Our target is a STAS/SEC14 domain-containing protein from Bacteroidota.

Here is the target sequence: MKNNLLYKIKKDSKGDYLYIKSDDIITLESKINLLESFKNNKALPRNLRIFDSAGSSKLSFTLSGVRELMKKATEVTEEFDSIKYAIILNTALYVAYVIFAETITANSKFSIKVFSTLKAAKIWLEK

And here is the starting nanobody, numbered sequentially along the chain: QVQLQESGGGLVQPGGSLRLSCAASGTTLSDLGLGWYRQAPGKERELVASIISGGITDYAESVEGRFTISRDNVKNTLYLQMNSLKPEDTAMYYCRDLVTKSWGQGTQVTVSS

Co-folded model of the target and the binder:
Amino acid sequence: MKNNLLYKIKKDSKGDYLYIKSDDIITLESKINLLESFKNNKALPRNLRIFDSAGSSKLSFTLSGVRELMKKATEVTEEFDSIKYAIILNTALYVAYVIFAETITANSKFSIKVFSTLKAAKIWLEK
Amino acid sequence: QVQLQESGGGLVQPGGSLRLSCAASGTTLSDLGLGWYRQAPGKERELVASIISGGITDYAESVEGRFTISRDNVKNTLYLQMNSLKPEDTAMYYCRDLVTKSWGQGTQVTVSS
């Protein structure tokens, strides 16, 4: 099992959530693989909450890659009641990528938001 | 509050061109993300073009190669150049600041022979 390579399961007052410490360079393949790992995974909560600590990581893919990734995310989310994905990012270009991702998924059960602080991200995830 | 005003719509024949403008007042258009949406009668608004930080653009498949989004930071204005227009492009067109979530009032584009 590749749990240690993709995410760790942590607990808070609302139950289980996934913690991801993203690599210095985030590839499209790595995020597709993460989403694929959610398929048919009955151990995950049906209201899945994800905290991704990316910080100053670089995204090695284009805006069309973001569109492809969000299409996959919404498809995978059909098995869930909801998925909330909070990401910590500091680089303005990649913040813009997440704003685009939020825009194109606005009407789906998959929600993604970017934050600059851990506190703000956790508050959003606990709503 | 950002106030957005679209202009440049009108009636045009298939194959024609129009250039839409979106002027902002009260504040500067966001650098991180801007978009053009359209809404045909009875349909939901759809994103057709976006431009984000660094001048990176994205287009819906239905308009790629025909529409070009651009911005002029000096004039605080967002543009949509629409070429090779088809009857299917008939819609109300809206600009949007993707950061503030502000909408314009819209401009009608009608493509009819």

All the structures and effects we will discuss come from computation, and none has been measured in an experiment.

We begin with a mutant that combines L32Y in the nanobody's CDR1, S50I and S53R in CDR2, and L98M in CDR3. It comes out behind the starting design in the prediction. Originally, L32 rests against the target's A96 and I99, S50 against its F100 and L98 against its T103, while S53 grazes its L93 and A96. The mutant cannot be placed reliably on the target. A charged arginine may be unwelcome on such a nonpolar surface, but we cannot single out any one mutation. The starting design stays as the current lead.

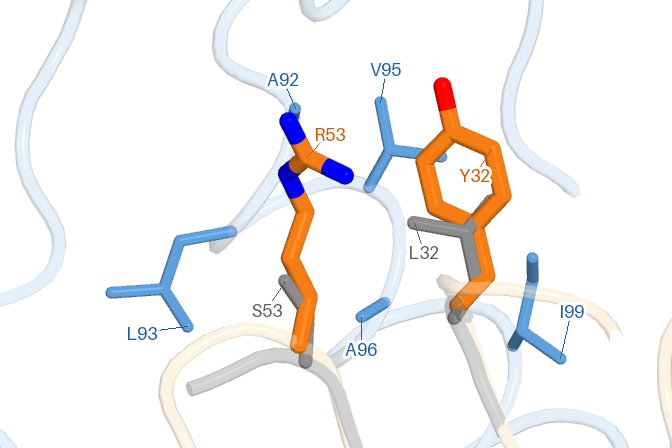
L32Y and S53R near target residues A92, L93, V95, A96 and I99, with old side chains in gray, new ones in orange and the target's residues in blue. These views use one predicted model apiece and draw its polar contacts as dashes; the text follows the consensus of the predictions, so the two can differ.

Next we pair I56L in CDR2 with L98F in CDR3, and the mutant comes out ahead in the prediction. Position 56 trades its contact with the target's L63 for one with Y97, and position 98 stays against the target's T103. Leucine's different branching may suit the tyrosine ring, or phenylalanine may cover the threonine more fully. We carry both mutations forward in the current lead.

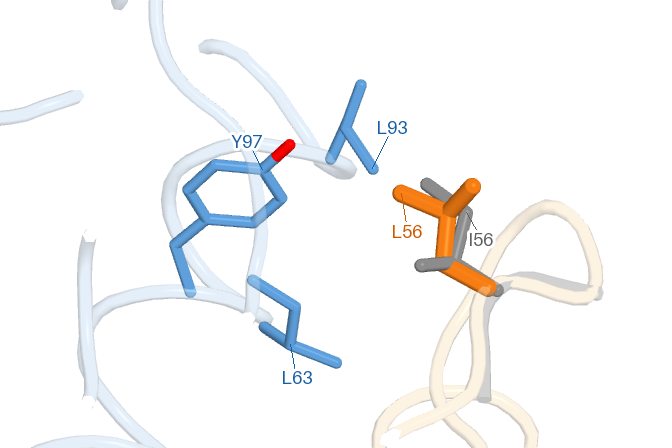
I56L with the target's L63, L93 and Y97.

Now take D31I, in CDR1. It is predicted to be harmless, with no real gain either. Neither aspartate nor isoleucine makes a lasting contact with the target, which probably explains why removing a charge matters so little. We keep the current lead.

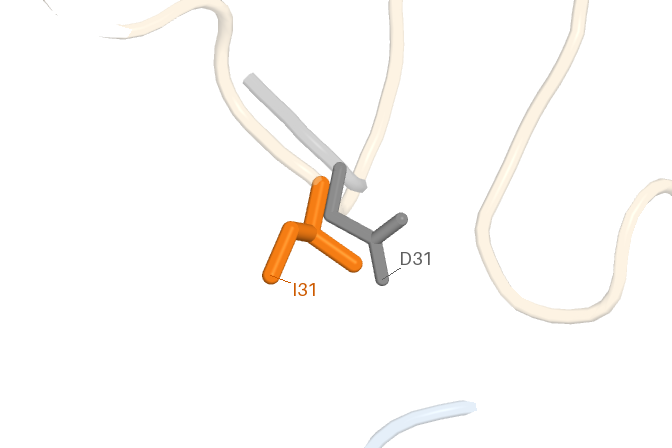
D31I, with no target residue near enough to be drawn.

Two positions along, G33A is predicted to be harmful. The glycine has no stable contact, and the alanine's methyl group just reaches the target's I99. That light touch does not explain the setback, although losing glycine's backbone freedom might. The glycine stays.

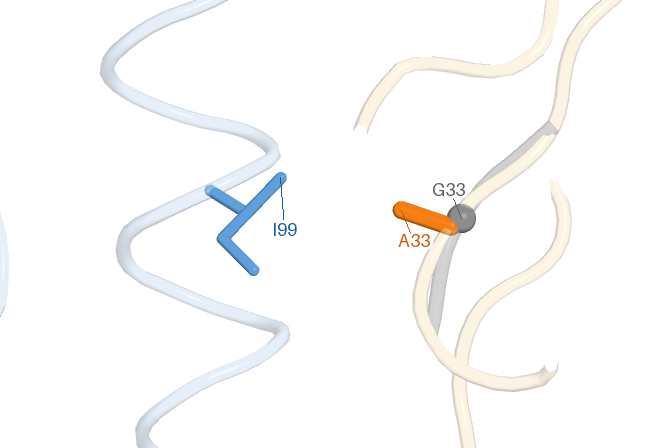
G33A beside the target's I99.

What about L32W together with F98Q? This mutant comes out far behind in the prediction. In the current lead, L32 lies against the target's A96 and I99, and F98 against its T103; the mutant has no dependable binding geometry at all. Tryptophan could be too bulky, or glutamine too polar, and we keep neither.

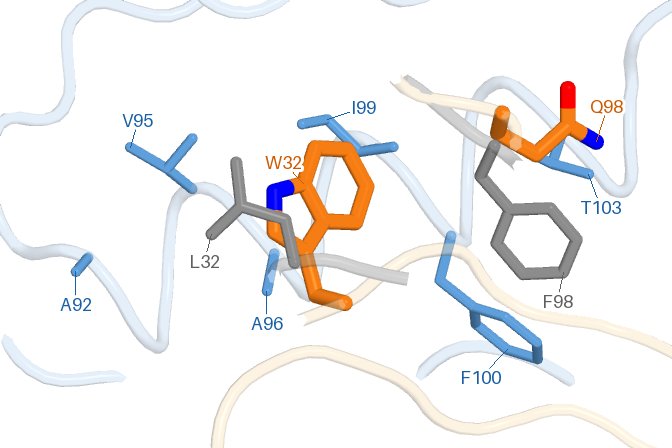
L32W and F98Q, overlaid on the earlier design's pose, with the target's A92, V95, A96, I99, F100 and T103.

We then combine D31I, L32Y and L34Q in CDR1 with S53I in CDR2. The prediction puts this mutant far ahead. Y32 retains the leucine's contacts with the target's A96 and I99 and extends to A92 and V95. Where the serine only skimmed the target's L93 and A96, I53 nestles against both, and against A92 too. Positions 31 and 34 make no consistent contact before or after.

Alanines leave room on a helix surface, so a plausible reading is that larger side chains fill that room and bury nonpolar area. Notice also that L32Y was in our first mutant, so it cannot be enough by itself to spoil the modelled complex. All four mutations enter the current lead.

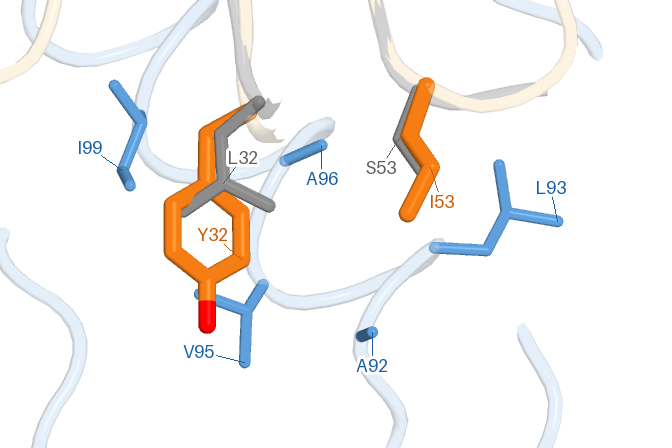
L32Y and S53I with the target's A92, L93, V95, A96 and I99.

From there, Y59F in CDR2 plus F98Q is predicted to be harmful. Without its hydroxyl, residue 59 loses a faint contact with the target's R67. Glutamine at 98 still meets the target's T103, though it offers a polar amide in place of a broad ring. Either change could be responsible, and both are set aside.

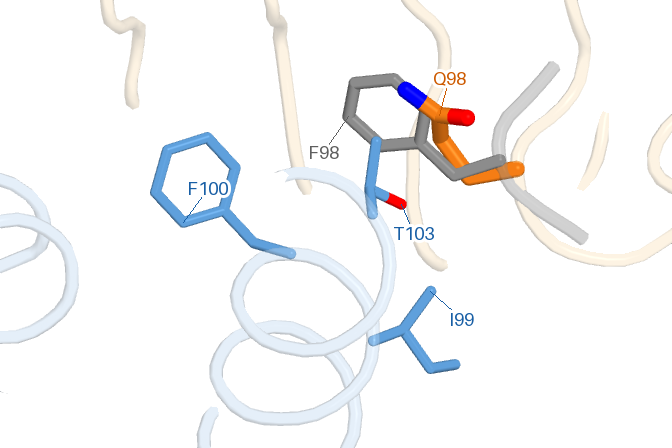
F98Q with the target's I99, F100 and T103.

Suppose we make only Y32L, restoring the original leucine. The mutant comes out behind in the prediction. Leucine holds on to the target's A96 and I99 but gives up A92 and V95, and the nanobody's I53 also slips off A96. Because this is a single mutation, we can say that tyrosine contributes in its own right, probably through its longer reach. We keep Y32.

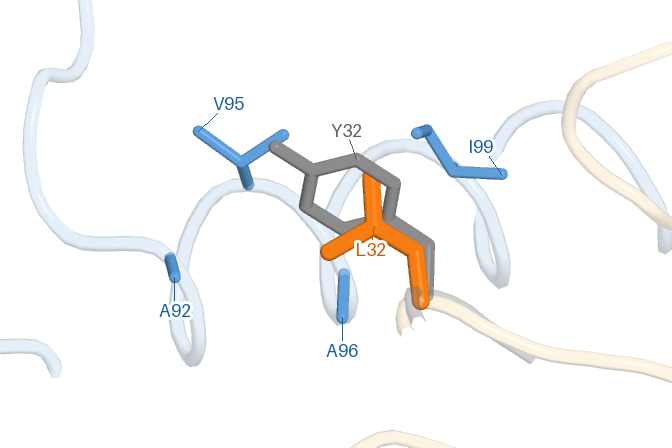
Y32L with the target's A92, V95, A96 and I99.

Turning to CDR2, we try L56P with T57A, and the pair is predicted to be very harmful. Position 56 leaves the target's Y97 and merely brushes L63, while position 57 has the same marginal contact with L63 as before. The nanobody's I53 again loses the target's A96. Proline is short and constrains the backbone, so it may both remove packing and distort the loop. The current lead stands.

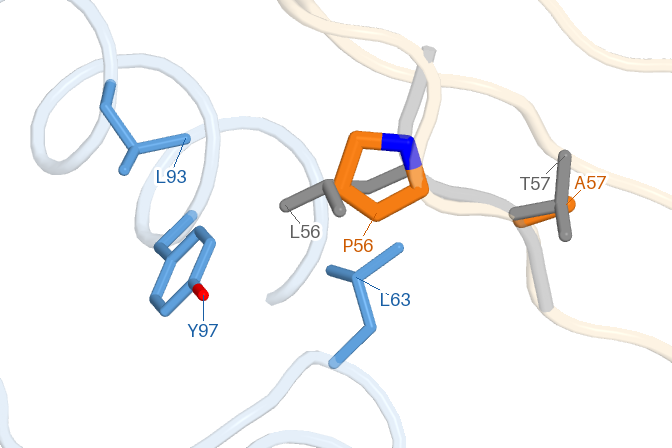
L56P and T57A with the target's L63, L93 and Y97.

Another mutant brings together I31R, Y32L, I53L and L56I. In the prediction, it comes out behind. R31 picks up a glancing contact with the target's A92, but L32 lets go of A92 and V95. L53 keeps the target's A92 and L93 without A96, and I56 shifts from Y97 back to L63. Since Y32L is unfavorable alone, we cannot tell what the other mutations add, and none is retained.

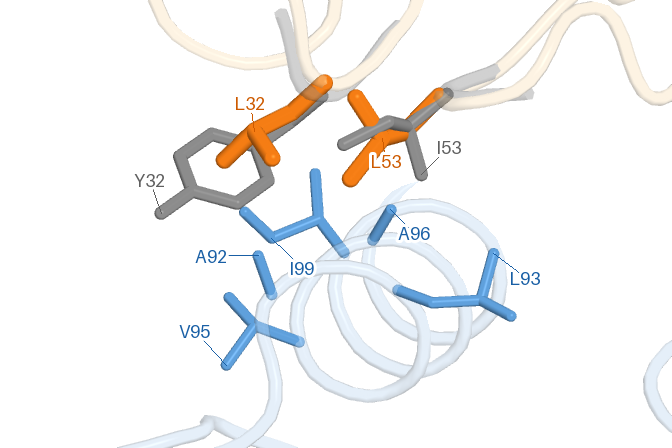
Y32L and I53L with the target's A92, L93, V95, A96 and I99.

Now consider I52W, also in CDR2, which is predicted to be harmful. The isoleucine sits among the target's L63, A96 and Y97. Tryptophan keeps L63 and A96, loses Y97 and reaches I99 and F100. Meanwhile its neighbors lose contacts: S50 with the target's F100, I53 with A96, and D58 with L63. The large ring seems to crowd them out of an already well-filled region, so we stay with isoleucine.

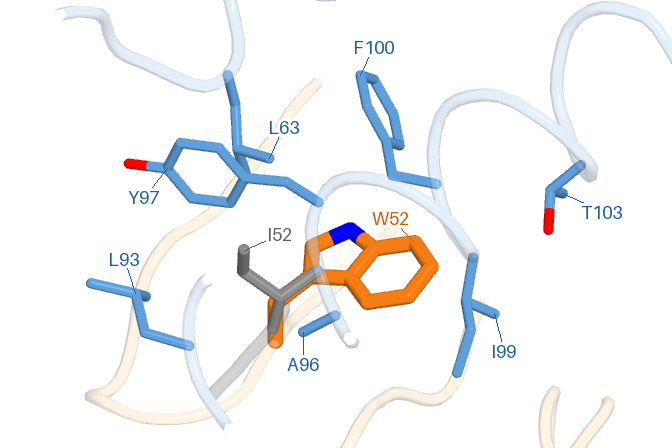
I52W among the target's L63, L93, A96, Y97, I99, F100 and T103.

With Y32T in CDR1 and K101D in CDR3, the mutant comes out far behind in the prediction. No trustworthy placement on the target emerges. Threonine is probably too short to cover the tyrosine's stretch of the target, from A92 to I99. The nanobody's K101 forms a salt bridge with the target's E102, although it also lies near the like-charged K113. Aspartate would presumably relieve that repulsion but put a negative charge beside E102. Both mutations are dropped.

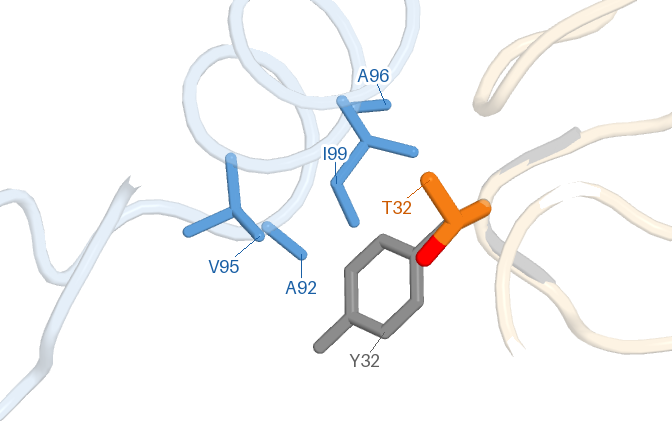
Y32T, overlaid on the earlier design's pose, with the target's A92, V95, A96 and I99.

Back in CDR2, I53M with D58H is predicted to be harmful. Methionine keeps the target's A92 but loses L93 and A96. Histidine remains against the target's L63, R67 and F100 and adds S64, yet the aspartate's salt bridge with R67 is gone. Thinner packing and the missing charge pair are both plausible causes. The current lead is unchanged.

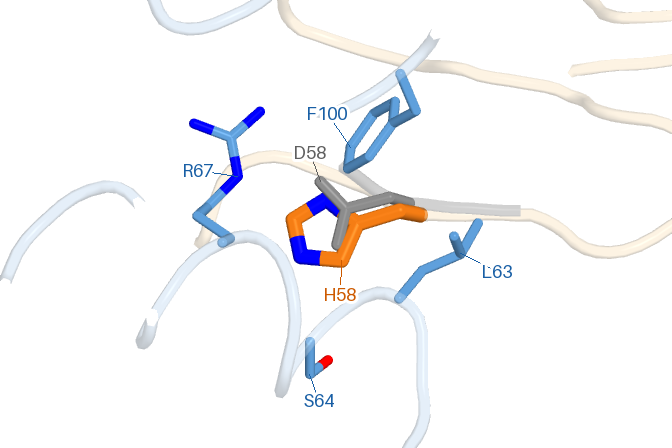
D58H with the target's L63, S64, R67 and F100.

Here is a mutant spanning all three loops: S30G, Y32L, L56G and F98Y. The prediction leaves it far behind, and its position on the target is uncertain. S30 has no regular contact to lose, but in the current lead Y32 covers the target's A92, V95, A96 and I99, L56 meets Y97, and F98 meets T103. Shrinking two contact residues while adding flexible glycines may undermine the fit. We keep none of these.

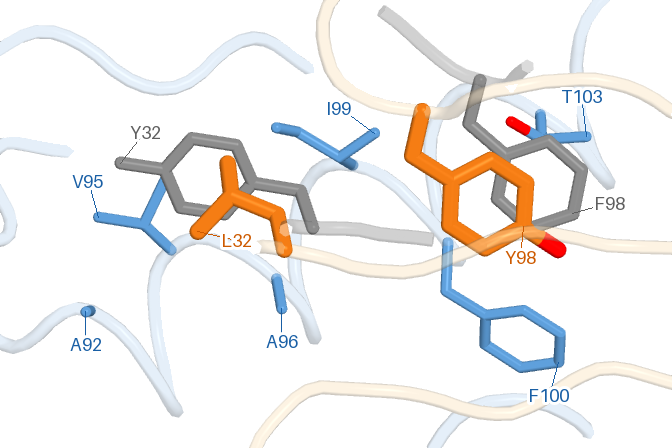
Y32L and F98Y with the target's A92, V95, A96, I99, F100 and T103.

On its own, D58Y is predicted to be very harmful. Tyrosine keeps the aspartate's contacts with the target's L63, R67 and F100, adds S64, and replaces the salt bridge to R67 with a hydrogen bond. Elsewhere, the nanobody's L47 and F98 now meet the target's F100, and its V99 meets the target's I99. So a mutant can touch more of the target and still fare worse. As with histidine, the likely lesson is that a ring is a poor substitute for a compact negative charge beside this arginine. D58 stays.

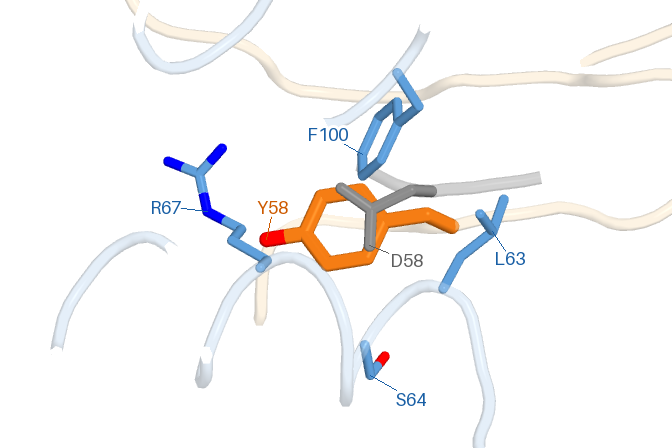
D58Y with the target's L63, S64, R67 and F100.

In CDR3, the single mutation F98H comes out behind in the prediction. Both rings lie against the target's T103, so a change of partner does not account for it. Histidine is smaller and more polar, which suggests that the position favors a nonpolar surface, in line with the glutamine mutants. We retain phenylalanine.

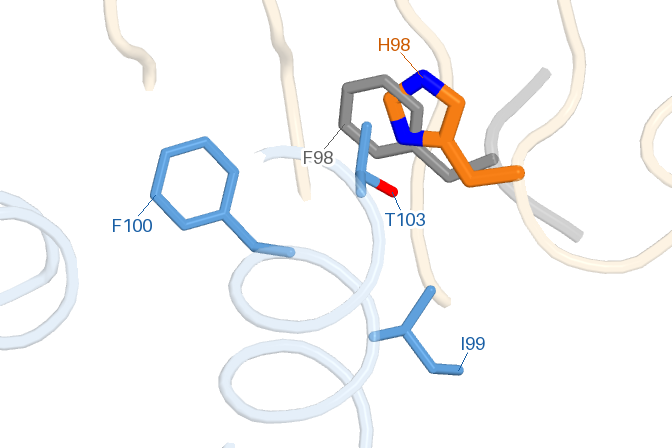
F98H with the target's I99, F100 and T103.

Then there is T57I in CDR2, predicted to be harmful. Threonine and isoleucine alike only graze the target's L63. The added hydrophobicity brings no new packing, and the contacts leave the setback unexplained. Threonine remains.

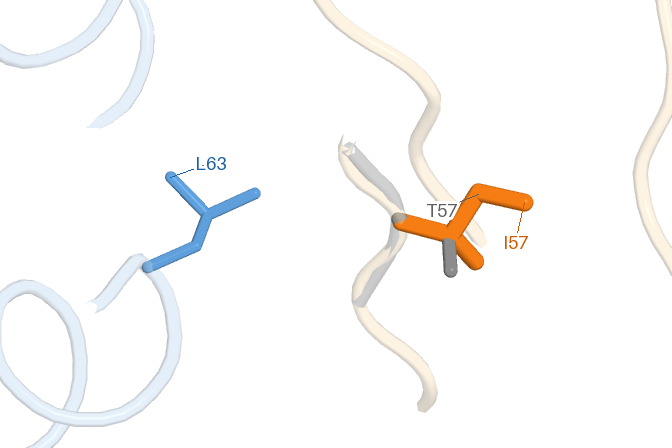
T57I beside the target's L63.

We next combine D58F and Y59D in CDR2 with F98L and K101N in CDR3. This comes out far behind in the prediction, with no convincing arrangement of the complex. The mutant removes the charges that pair with the target's R67 and E102, along with the rings that skim R67 and rest on T103. Losing both salt bridges is a reasonable suspect, though the mutations cannot be separated. We stay with the current lead.

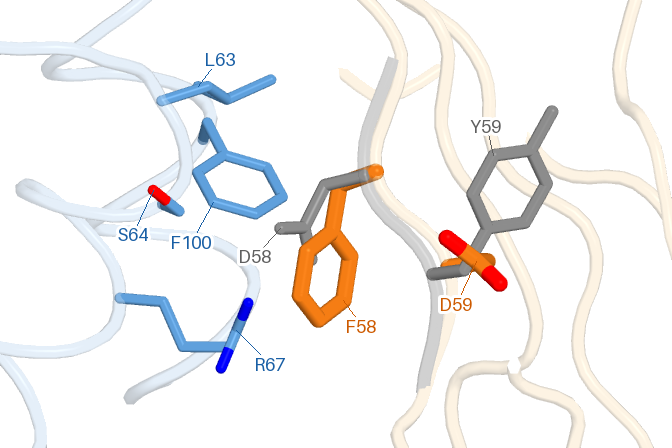
D58F and Y59D, overlaid on the earlier design's pose, with the target's L63, S64, R67 and F100.

Now we apply G33A to the current lead, and it is predicted to be helpful. As before, alanine lightly touches the target's I99 where glycine has no stable contact, and this time the nanobody's I53 loses the target's A96. These contacts do not explain why the same mutation was unfavorable earlier. What differs is the background, which now carries I31, Y32, Q34 and I53, and alanine may steady this altered loop. We keep it.

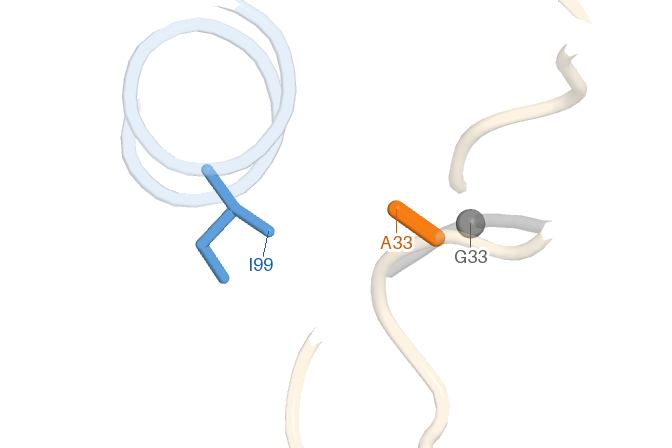
G33A next to the target's I99.

That gives us the best design overall, which carries D31I, L32Y, G33A, L34Q, S53I, I56L and L98F. It comes out far ahead of the starting nanobody in the prediction, and its interface is modelled with confidence.

Here is its sequence: QVQLQESGGGLVQPGGSLRLSCAASGTTLSIYAQGWYRQAPGKERELVASIIIGGLTDYAESVEGRFTISRDNVKNTLYLQMNSLKPEDTAMYYCRDFVTKSWGQGTQVTVSS

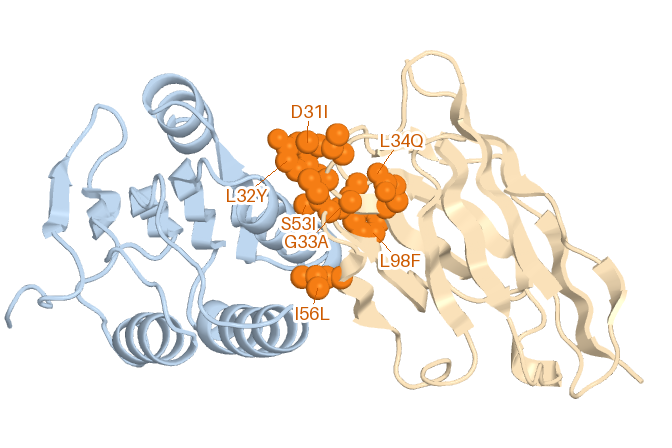
The whole final complex, with the target in pale blue, the nanobody in pale orange and the side chains that differ from the start as orange spheres.

So what does this target want from a binder? The predictions favor close, well-sized packing across its largely nonpolar helical surface. In CDR1, that means a tyrosine at 32 spanning the target's A92, V95, A96 and I99. In CDR2, it means branched hydrophobic side chains: I52 against the target's L63, A96 and Y97, I53 against A92 and L93, and L56 against L63 and Y97, with the small S50 next to F100. In CDR3, the nonpolar ring of F98 rests on the target's T103, and V99 meets the target's I99.

The predictions also favor keeping complementary charges, with the nanobody's D58 paired to the target's R67 and its K101 to E102. The evidence is firmer for D58, since K101 is only ever changed alongside other residues.

They argue against tryptophan at 52, a ring in place of D58, a shorter side chain at 32, a polar one at 98, and isoleucine at 57. Proline and glycine at 56 also look risky, though neither is tried alone. And as alanine at 33 shows, a mutation's predicted value can depend on the residues around it.